# Reading a minibinder interface on a bacterial methyltransferase

A glycine set in a helix, with no side chain to cover its backbone, marks this site on a bacterial methylated-DNA--protein-cysteine methyltransferase, a DNA repair protein. Here we compare variants of a 66-residue minibinder against it. All structures and changes in binding come from computation, and none from measurement.

Target sequence: MTHTFIDSPIGTLTLVRNDAGLSGLFMPEHKPAPDEAIFGARKHAAFADAIEQFGEYWAGERTDFDLPLAPAGTAFQLRVWSALRTIPHGQTRTYGWIAEQIGQPTAVRAVGLANGRNPLSIVVPCHRVVGASGALTGYAGGVERKRFLLDHEAGAALDLSGSADSGTAGRRGAERSGAAGLDSVA

Starting binder: DNFMFLKLDPEEKQAVAEALPPRFRRIFQRRVEEVKGYRGGPKRRRILRNLDYLIFTARNFELFRQ

Modelled complex:
């Protein structure tokens, strides 16, 4: 087991790995708090691939992570976390949708508990699962970080699509044709 | 809209670019030029946020050089 810390827009992230891959990714004030005894020695160089891919993710240049993952969990948890990885960048799904994907449509509450126990925040995208009403609940790093990640992905997805819709107004003539002194989003 | 990038002087911007690996340096430099094409709006703010995130990325890579 080795670990490091990296800076990010959502605070300092803790990365933990073993020989098989990433085994932990924790946010500030992560719930439940990780047991620091499992981190091993600090070895920043062991995470060069993750640092590069997170850099690309924050820059809006990466939608998927290509990192070896070694999460530990029950068979049910592993099925839930695998289903999370099928939710595309910039999109959300409900807890009920995940329950259907794993063949257990009545297990919605258990899916929510498993989602909250995800040991690999962001790279296993538990932030992409929301309540049926769109409610942002049950996120280990808190609702504000969940909202931040969803907003980030939505913005990046629009930039990558090259869309000219109102959400990507930066290329419309109004901004370049002299919406003088105003925030051009008006 | 308290962007770290806007508070950097030219020498500090150069230091960020030099701390980045070449691929990220190109992204940083492209974003610096891109933001000049906007006076405001959500696109400008998104570019400025991405520039701030590249500052974080530069710090994460800087640890390899120490």
């Amino acid at each position: 087991m080795t670990h490091t810390f990296i800076d990010s827009p959502i605070g300092t992230l803790t990365l933990v790995r073993n020989d098989a891959g990433l085994s932990g990714l924790f946010m500030p004030e992560h719930k439940p708090a990780p047991d620091e005894a499992i981190f091993g020695a600090r070895k920043h160089a062991a995470f060069a691939d993750a640092i590069e891919q997170f850099g690309e993710y924050w820059a809006g240049e990466r939608t998927d992570f290509d990192l070896p993952l070694a999460p530990a969990g029950t068979a049910f948890q592993l099925r839930v976390w695998s289903a999370l990885r099928t939710i595309p960048h910039g999109q959300t799904r409900t807890y009920g949708w995940i329950a259907e994907q794993i063949g257990q449509p009545t297990a919605v509450r258990a899916v929510g508990l498993a989602n909250g126990r995800n040991p690999l925040s962001i790279v296993v995208p538990c932030h992409r699962v929301v309540g049926a009403s769109g409610a942002l609940t049950g996120y280990a790093g808190g609702v504000e970080r969940k909202r931040f990640l969803l907003d980030h992905e939505a913005g990046a997805a629009l930039d990558l699509s090259g869309s000219a819709d109102s959400g990507t107004a930066g290329r419309r003539g109004a901004e370049r044709s002299g919406a003088a002194g105003l925030d051009s989003v008006a | 809209d308290n962007f770290m990038f806007l508070k950097l002087d030219p020498e500090e911007k150069q230091a960020v670019a030099e701390a980045l690996p070449p691929r990220f340096r190109r992204i940083f430099q492209r974003r610096v030029e891109e933001v000049k094409g906007y006076r405001g709006g959500p696109k400008r703010r998104r570019i400025l946020r991405n520039l701030d995130y590249l500052i974080f990325t530069a710090r994460n890579f800087e640890l390899f050089r120490q």

Each round mutates the template, meaning the best design so far. Mutations are always in the binder.

## Round 1

Q: Binder F24, in helix 2, rests against target E52, G55 and E56. Is the effect of F24→L on affinity enhancing, neutral or detrimental?

A: Enhancing, by prediction, so L24 enters the template. Leucine touches the same three residues, while binder N50 gains a hydrogen bond to the backbone of target W58 and binder L54 meets target A59. A smaller nonpolar side chain may let the helices settle together more comfortably.

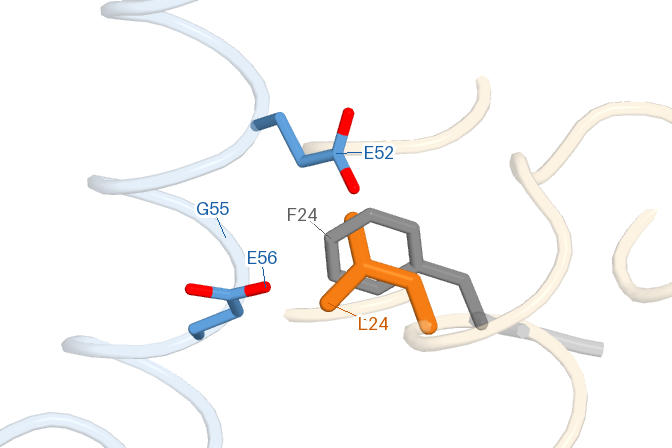
F24→L beside target E52, G55 and E56, with the old side chain gray, the new one orange and target residues blue. In every panel, a dashed line is a polar contact in that particular model; the text counts only contacts that most of the models share.

## Round 2

Q: Binder F64, in helix 3, covers target H44, A45, A48 and I51. True or false: F64→I costs some binding.

A: False; predicted binding is retained, and the template stands. Isoleucine loses target I51 but keeps the other three contacts, which suggests that this patch does not require an aromatic ring.

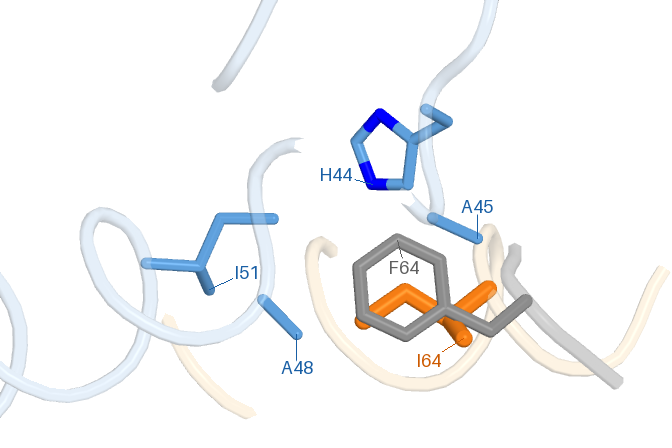
F64→I beside target H44, A45, A48 and I51.

## Round 3

Q: Binder L24 lies over target E52, G55 and E56. After L24→E, does the binder hold on more or less avidly?

A: Far less avidly, the prediction says, so L24 stays. The variant cannot be placed reliably on the target, leaving its contacts unknown. A carboxylate here would probably be repelled by the two target glutamates and be costly to remove from water.

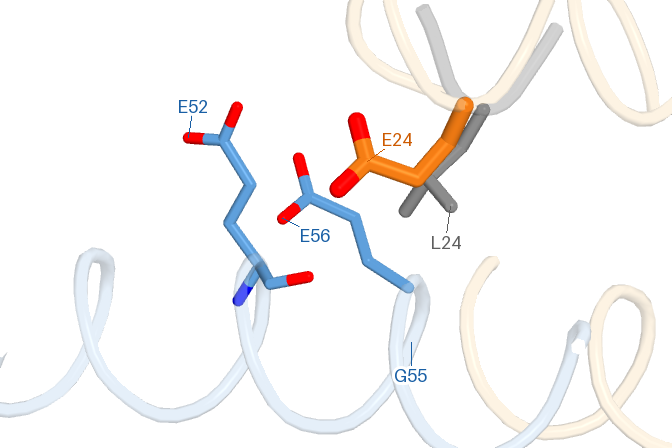
L24→E with target E52, G55 and E56.

## Round 4

Q: In helix 3, binder L63 touches target H44, and binder F64 touches target H44, A45, A48 and I51. Is L63→R/F64→I a gain, a loss or neutral for binding?

A: A predicted gain, and both mutations carry forward. Both positions keep their contacts, and R63 adds a salt bridge to target D7. Since F64→I alone is neutral, the benefit likely comes from the long, polar-tipped arginine, by itself or in concert with I64.

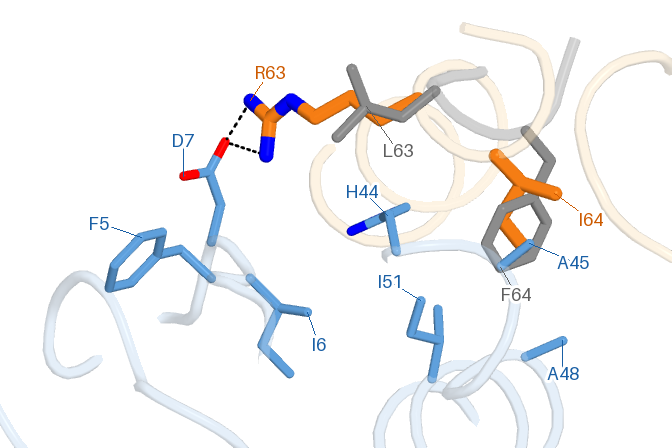
L63→R/F64→I among target F5, I6, D7, H44, A45, A48 and I51.

## Round 5

Q: Binder D9 sits in a loop, with no lasting target contact. Does D9→S bring stronger binding than the template's?

A: No; computed binding matches the template, which keeps D9. Serine also stays clear of the target. The pose shifts and binder F56 reaches target S8, without evident benefit.

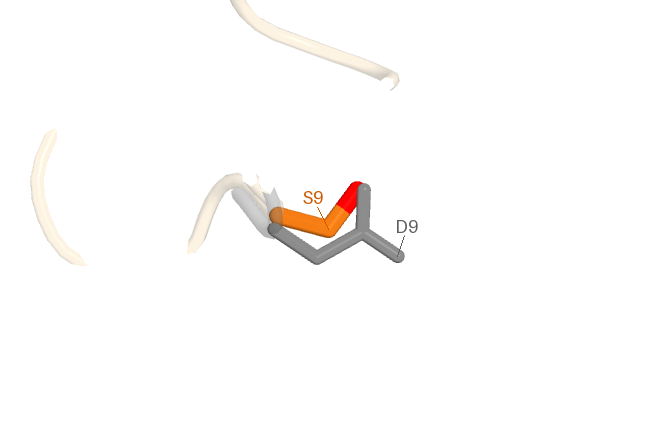
D9→S, with no target residue near enough to draw.

## Round 6

Q: Binder F56, in helix 3, only grazes target D7. Would you classify F56→I as enhancing, neutral or detrimental?

A: Enhancing, as modelled, and I56 joins the template. Isoleucine nestles against target D7 and S8, where a strand gives way to a loop. A shorter side chain may fit this stretch better than a broad ring.

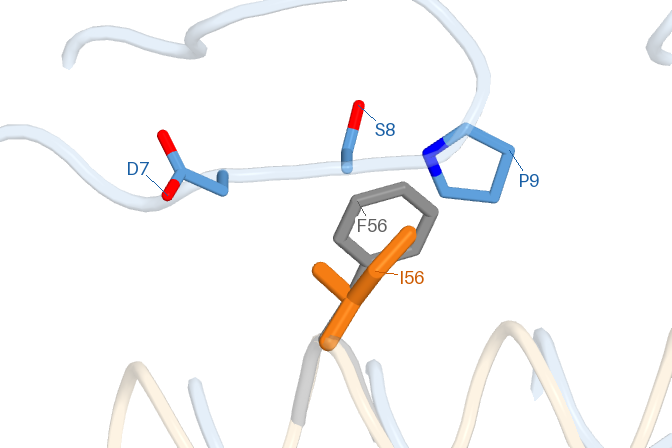
F56→I near target D7, S8 and P9, with the old binder overlaid on the new pose.

## Round 7

Q: Binder Y38, in a loop, brushes target E175. True or false: Y38→L weakens binding.

A: False; binding is expected to hold, and the template is unchanged. Leucine finds no stable partner, and binder K43 loses its contact and salt bridge with target D159. Neither this loop contact nor that bridge appears essential.

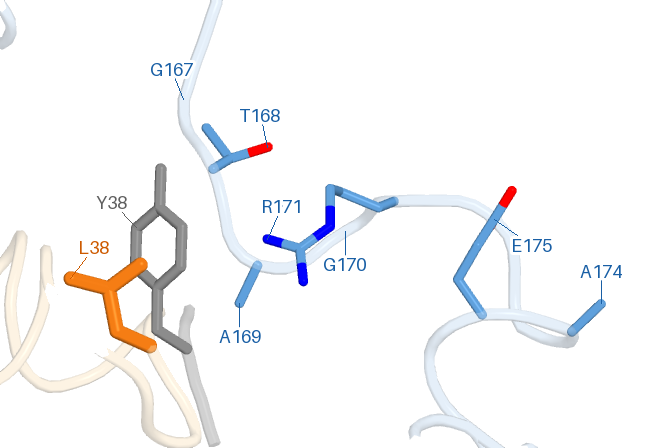
Y38→L near target G167 through R171, A174 and E175.

## Round 8

Q: Binder R30, in helix 2, forms a salt bridge with target E61. Is binding more or less avid after R30→H?

A: Apparently neither; predicted binding looks unchanged, and R30 stays. Histidine makes no persistent target contact, but binder R31 now leans against target E61 and may compensate for the missing bridge.

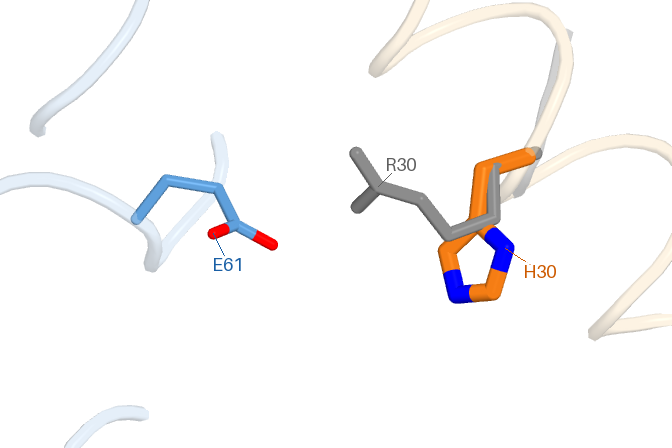
R30→H beside target E61.

## Round 9

Q: Binder L24 still contacts target E52, G55 and E56. With helix 3 now altered, would you label L24→F a gain, a loss or neutral?

A: A computed loss, so the template keeps leucine. Phenylalanine reaches the same residues, but the pose moves, and binder P21 and K43 no longer press against target E52 and D159, respectively. As in round 1, the ring seems too bulky to let its neighbors sit well.

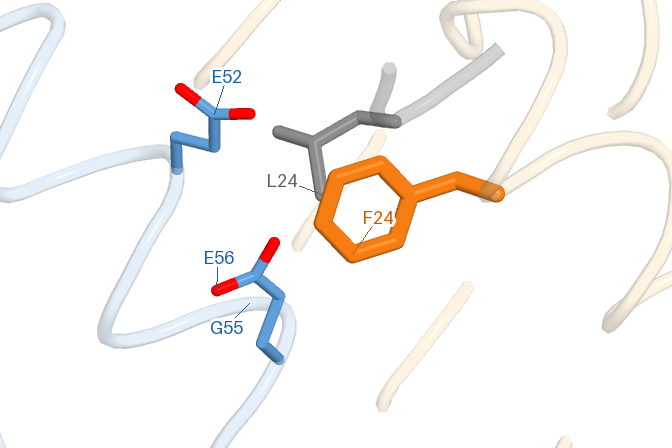
L24→F against target E52, G55 and E56.

## Round 10

Q: Binder Y53, in helix 3, lies against target P9, W58 and F148. Does Y53→G bind more strongly than the template?

A: Yes, stronger binding is predicted, and G53 carries forward. Glycine only skims target P9 and W58. Binder I56 now reaches target P9, while binder R63 loses its salt bridge to target D7. The contacts do not fully explain the gain, and glycine usually destabilizes helices, but removing the ring may relieve crowding.

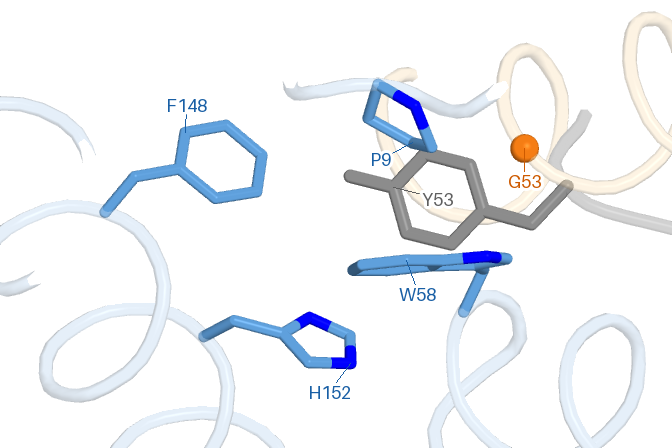
Y53→G among target P9, W58, F148 and H152.

## Round 11

Q: Binder R45, in helix 3, has no consistent target partner. Is the charge reversal R45→D enhancing, neutral or detrimental?

A: Neutral in the prediction, so R45 remains. Aspartate has no partner either, although binder R23 sits less snugly on target E56. Charge probably matters little at a position that does not engage the target.

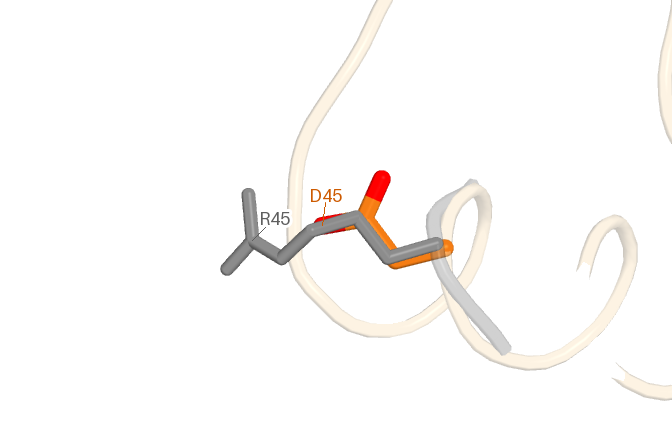
R45→D, with no target residue close enough to show.

## Round 12

Q: Binder I56 touches target D7, S8 and P9, while binder R63 touches target H44 and hydrogen-bonds to the backbone of target F5. True or false: I56→N/R63→Y gives up some binding.

A: False; modelled binding is retained, and neither mutation is adopted. N56 keeps target D7 and S8, and Y63 keeps only H44. Binder R49 and N60 gain contacts with target F148 and D7, respectively, perhaps offsetting the losses. Size may matter more than polarity at position 56, though paired mutations can mask each other.

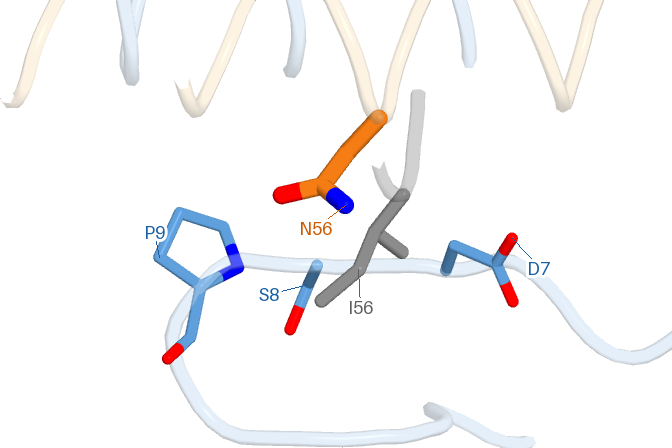
I56→N beside target D7, S8 and P9.

## Round 13

Q: Binder L24 spans target E52, G55 and E56, and binder Y38 lightly meets target E175. Does L24→P/Y38→W bind more or less avidly?

A: Neither, as far as the computation shows, and the template stands. P24 touches only target E52, and W38 finds target R176. Binder L54 now contacts target G55, possibly covering for the lost leucine. In this pairing at least, another compact, uncharged residue is tolerated at position 24.

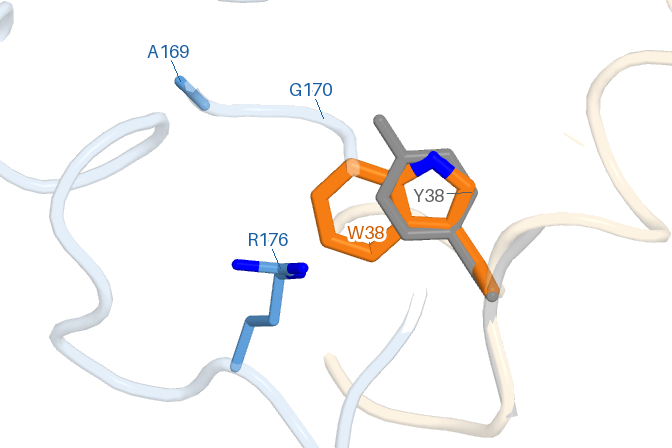
Y38→W near target A169, G170 and R176, with the old binder overlaid on the new pose.

## Round 14

Q: Binder R63 rests on target H44 and hydrogen-bonds to the backbone of target F5. Which label fits R63→Q: gain, loss or neutral?

A: Neutral for predicted binding, so R63 stays. Glutamine keeps H44 and hydrogen-bonds to target R42 instead. Together with the tyrosine variant, this suggests that reach and a polar tip matter more here than positive charge.

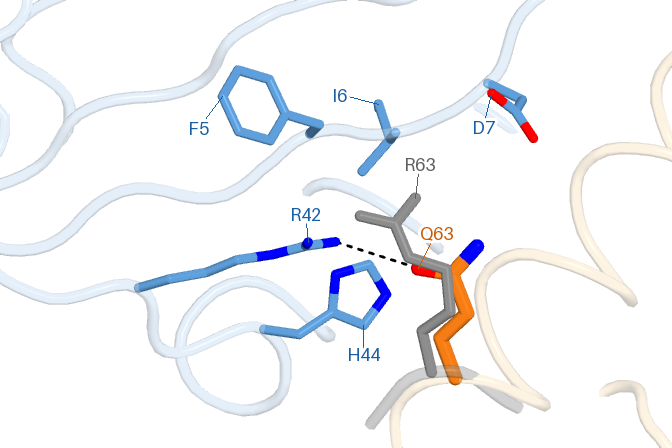
R63→Q among target F5, I6, D7, R42 and H44.

## Round 15

Q: Binder R23, in helix 2, lies along target E56 and forms a salt bridge with it. Does R23→K strengthen binding?

A: No; expected binding is level with the template, which keeps arginine. Lysine preserves both interactions, which likely explains the tie. It also comes near the positive charge of target R62, with no apparent net penalty.

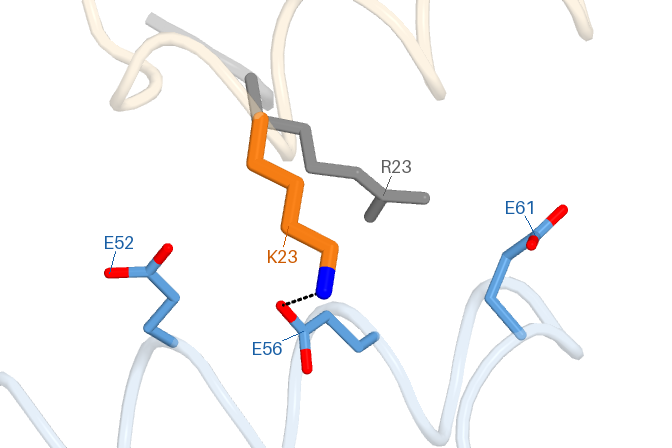
R23→K beside target E52, E56 and E61.

## Round 16

Q: Binder R23 again starts out paired with target E56. How would you classify R23→N: enhancing, neutral or detrimental?

A: Neutral, by computation, and the template is unchanged. Asparagine replaces the salt bridge with a hydrogen bond to E56, so an uncharged polar contact seems sufficient.

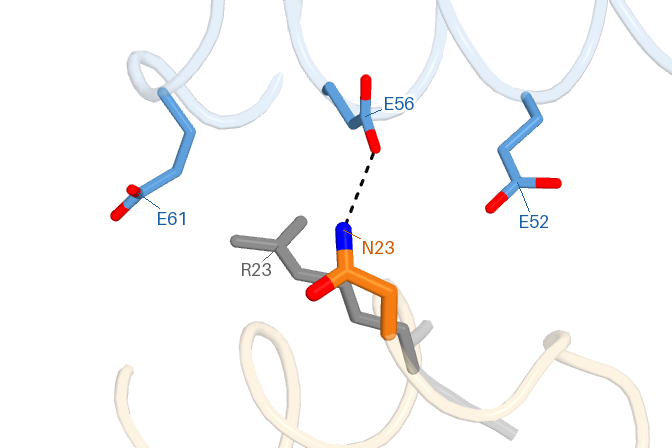
R23→N beside target E52, E56 and E61.

## Round 17

Q: In helix 3, binder K43 touches target D159 and forms a salt bridge with it, while binder I64 covers target H44, A45 and A48. True or false: K43→I/I64→M costs some binding.

A: False; predicted binding holds, and neither mutation carries forward. I43 lets go of the target, while M64 covers the same patch as isoleucine. This agrees with round 7, where the K43 bridge also appears dispensable.

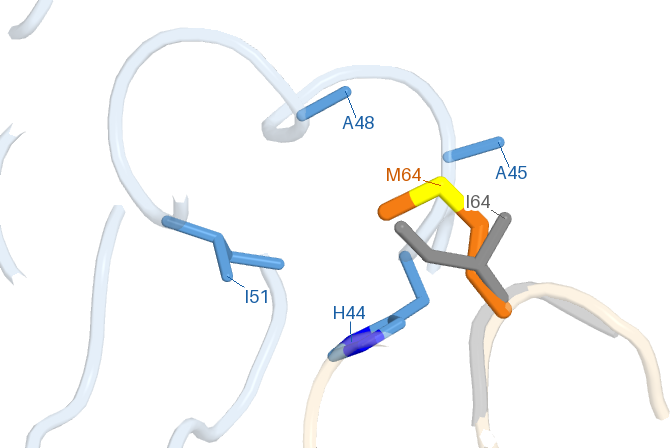
I64→M beside target H44, A45, A48 and I51.

## What this target wants from a binder

The best design is the template from round 10. It carries F24→L/Y53→G/F56→I/L63→R/F64→I, ranks far above the start in predicted binding, and has a confidently modelled interface.

Final binder: DNFMFLKLDPEEKQAVAEALPPRLRRIFQRRVEEVKGYRGGPKRRRILRNLDGLIITARNFERIRQ

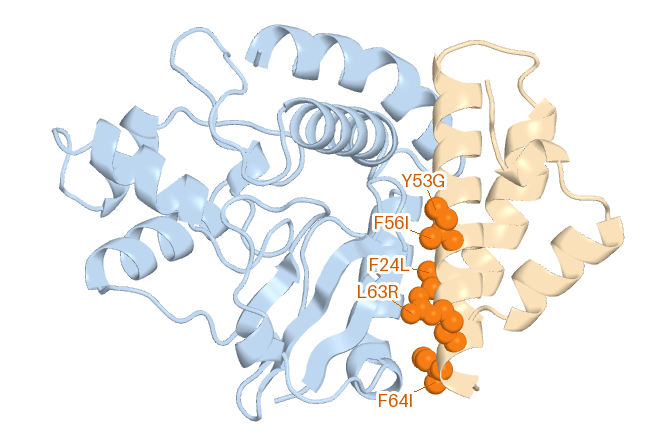
The final complex, with the target pale blue, the binder pale orange and side chains that differ from the start as orange spheres.

The predictions favor a close fit along the target helix that holds G55, made by binder L24, L54, T57 and F61. Binder N60 adds hydrogen bonds to target D7 and H44, and binder R23, R30, R31, K43 and R46 meet the acidic target residues E56, E61 and D159. The salt bridges from binder positions 23, 30 and 43 each look dispensable, while R31, R46, L54, T57, N60 and F61 are never mutated, so their importance rests on contacts alone.

On the binder, the predictions favor a compact nonpolar residue such as leucine at 24, glycine over tyrosine at 53, and a mid-sized side chain such as isoleucine at 56. They also favor a long, polar-tipped residue at 63 beside a nonpolar one at 64, where several shapes serve. They argue against aromatic bulk at 24, 53 and 56, and most strongly against glutamate at 24, between the target's own glutamates.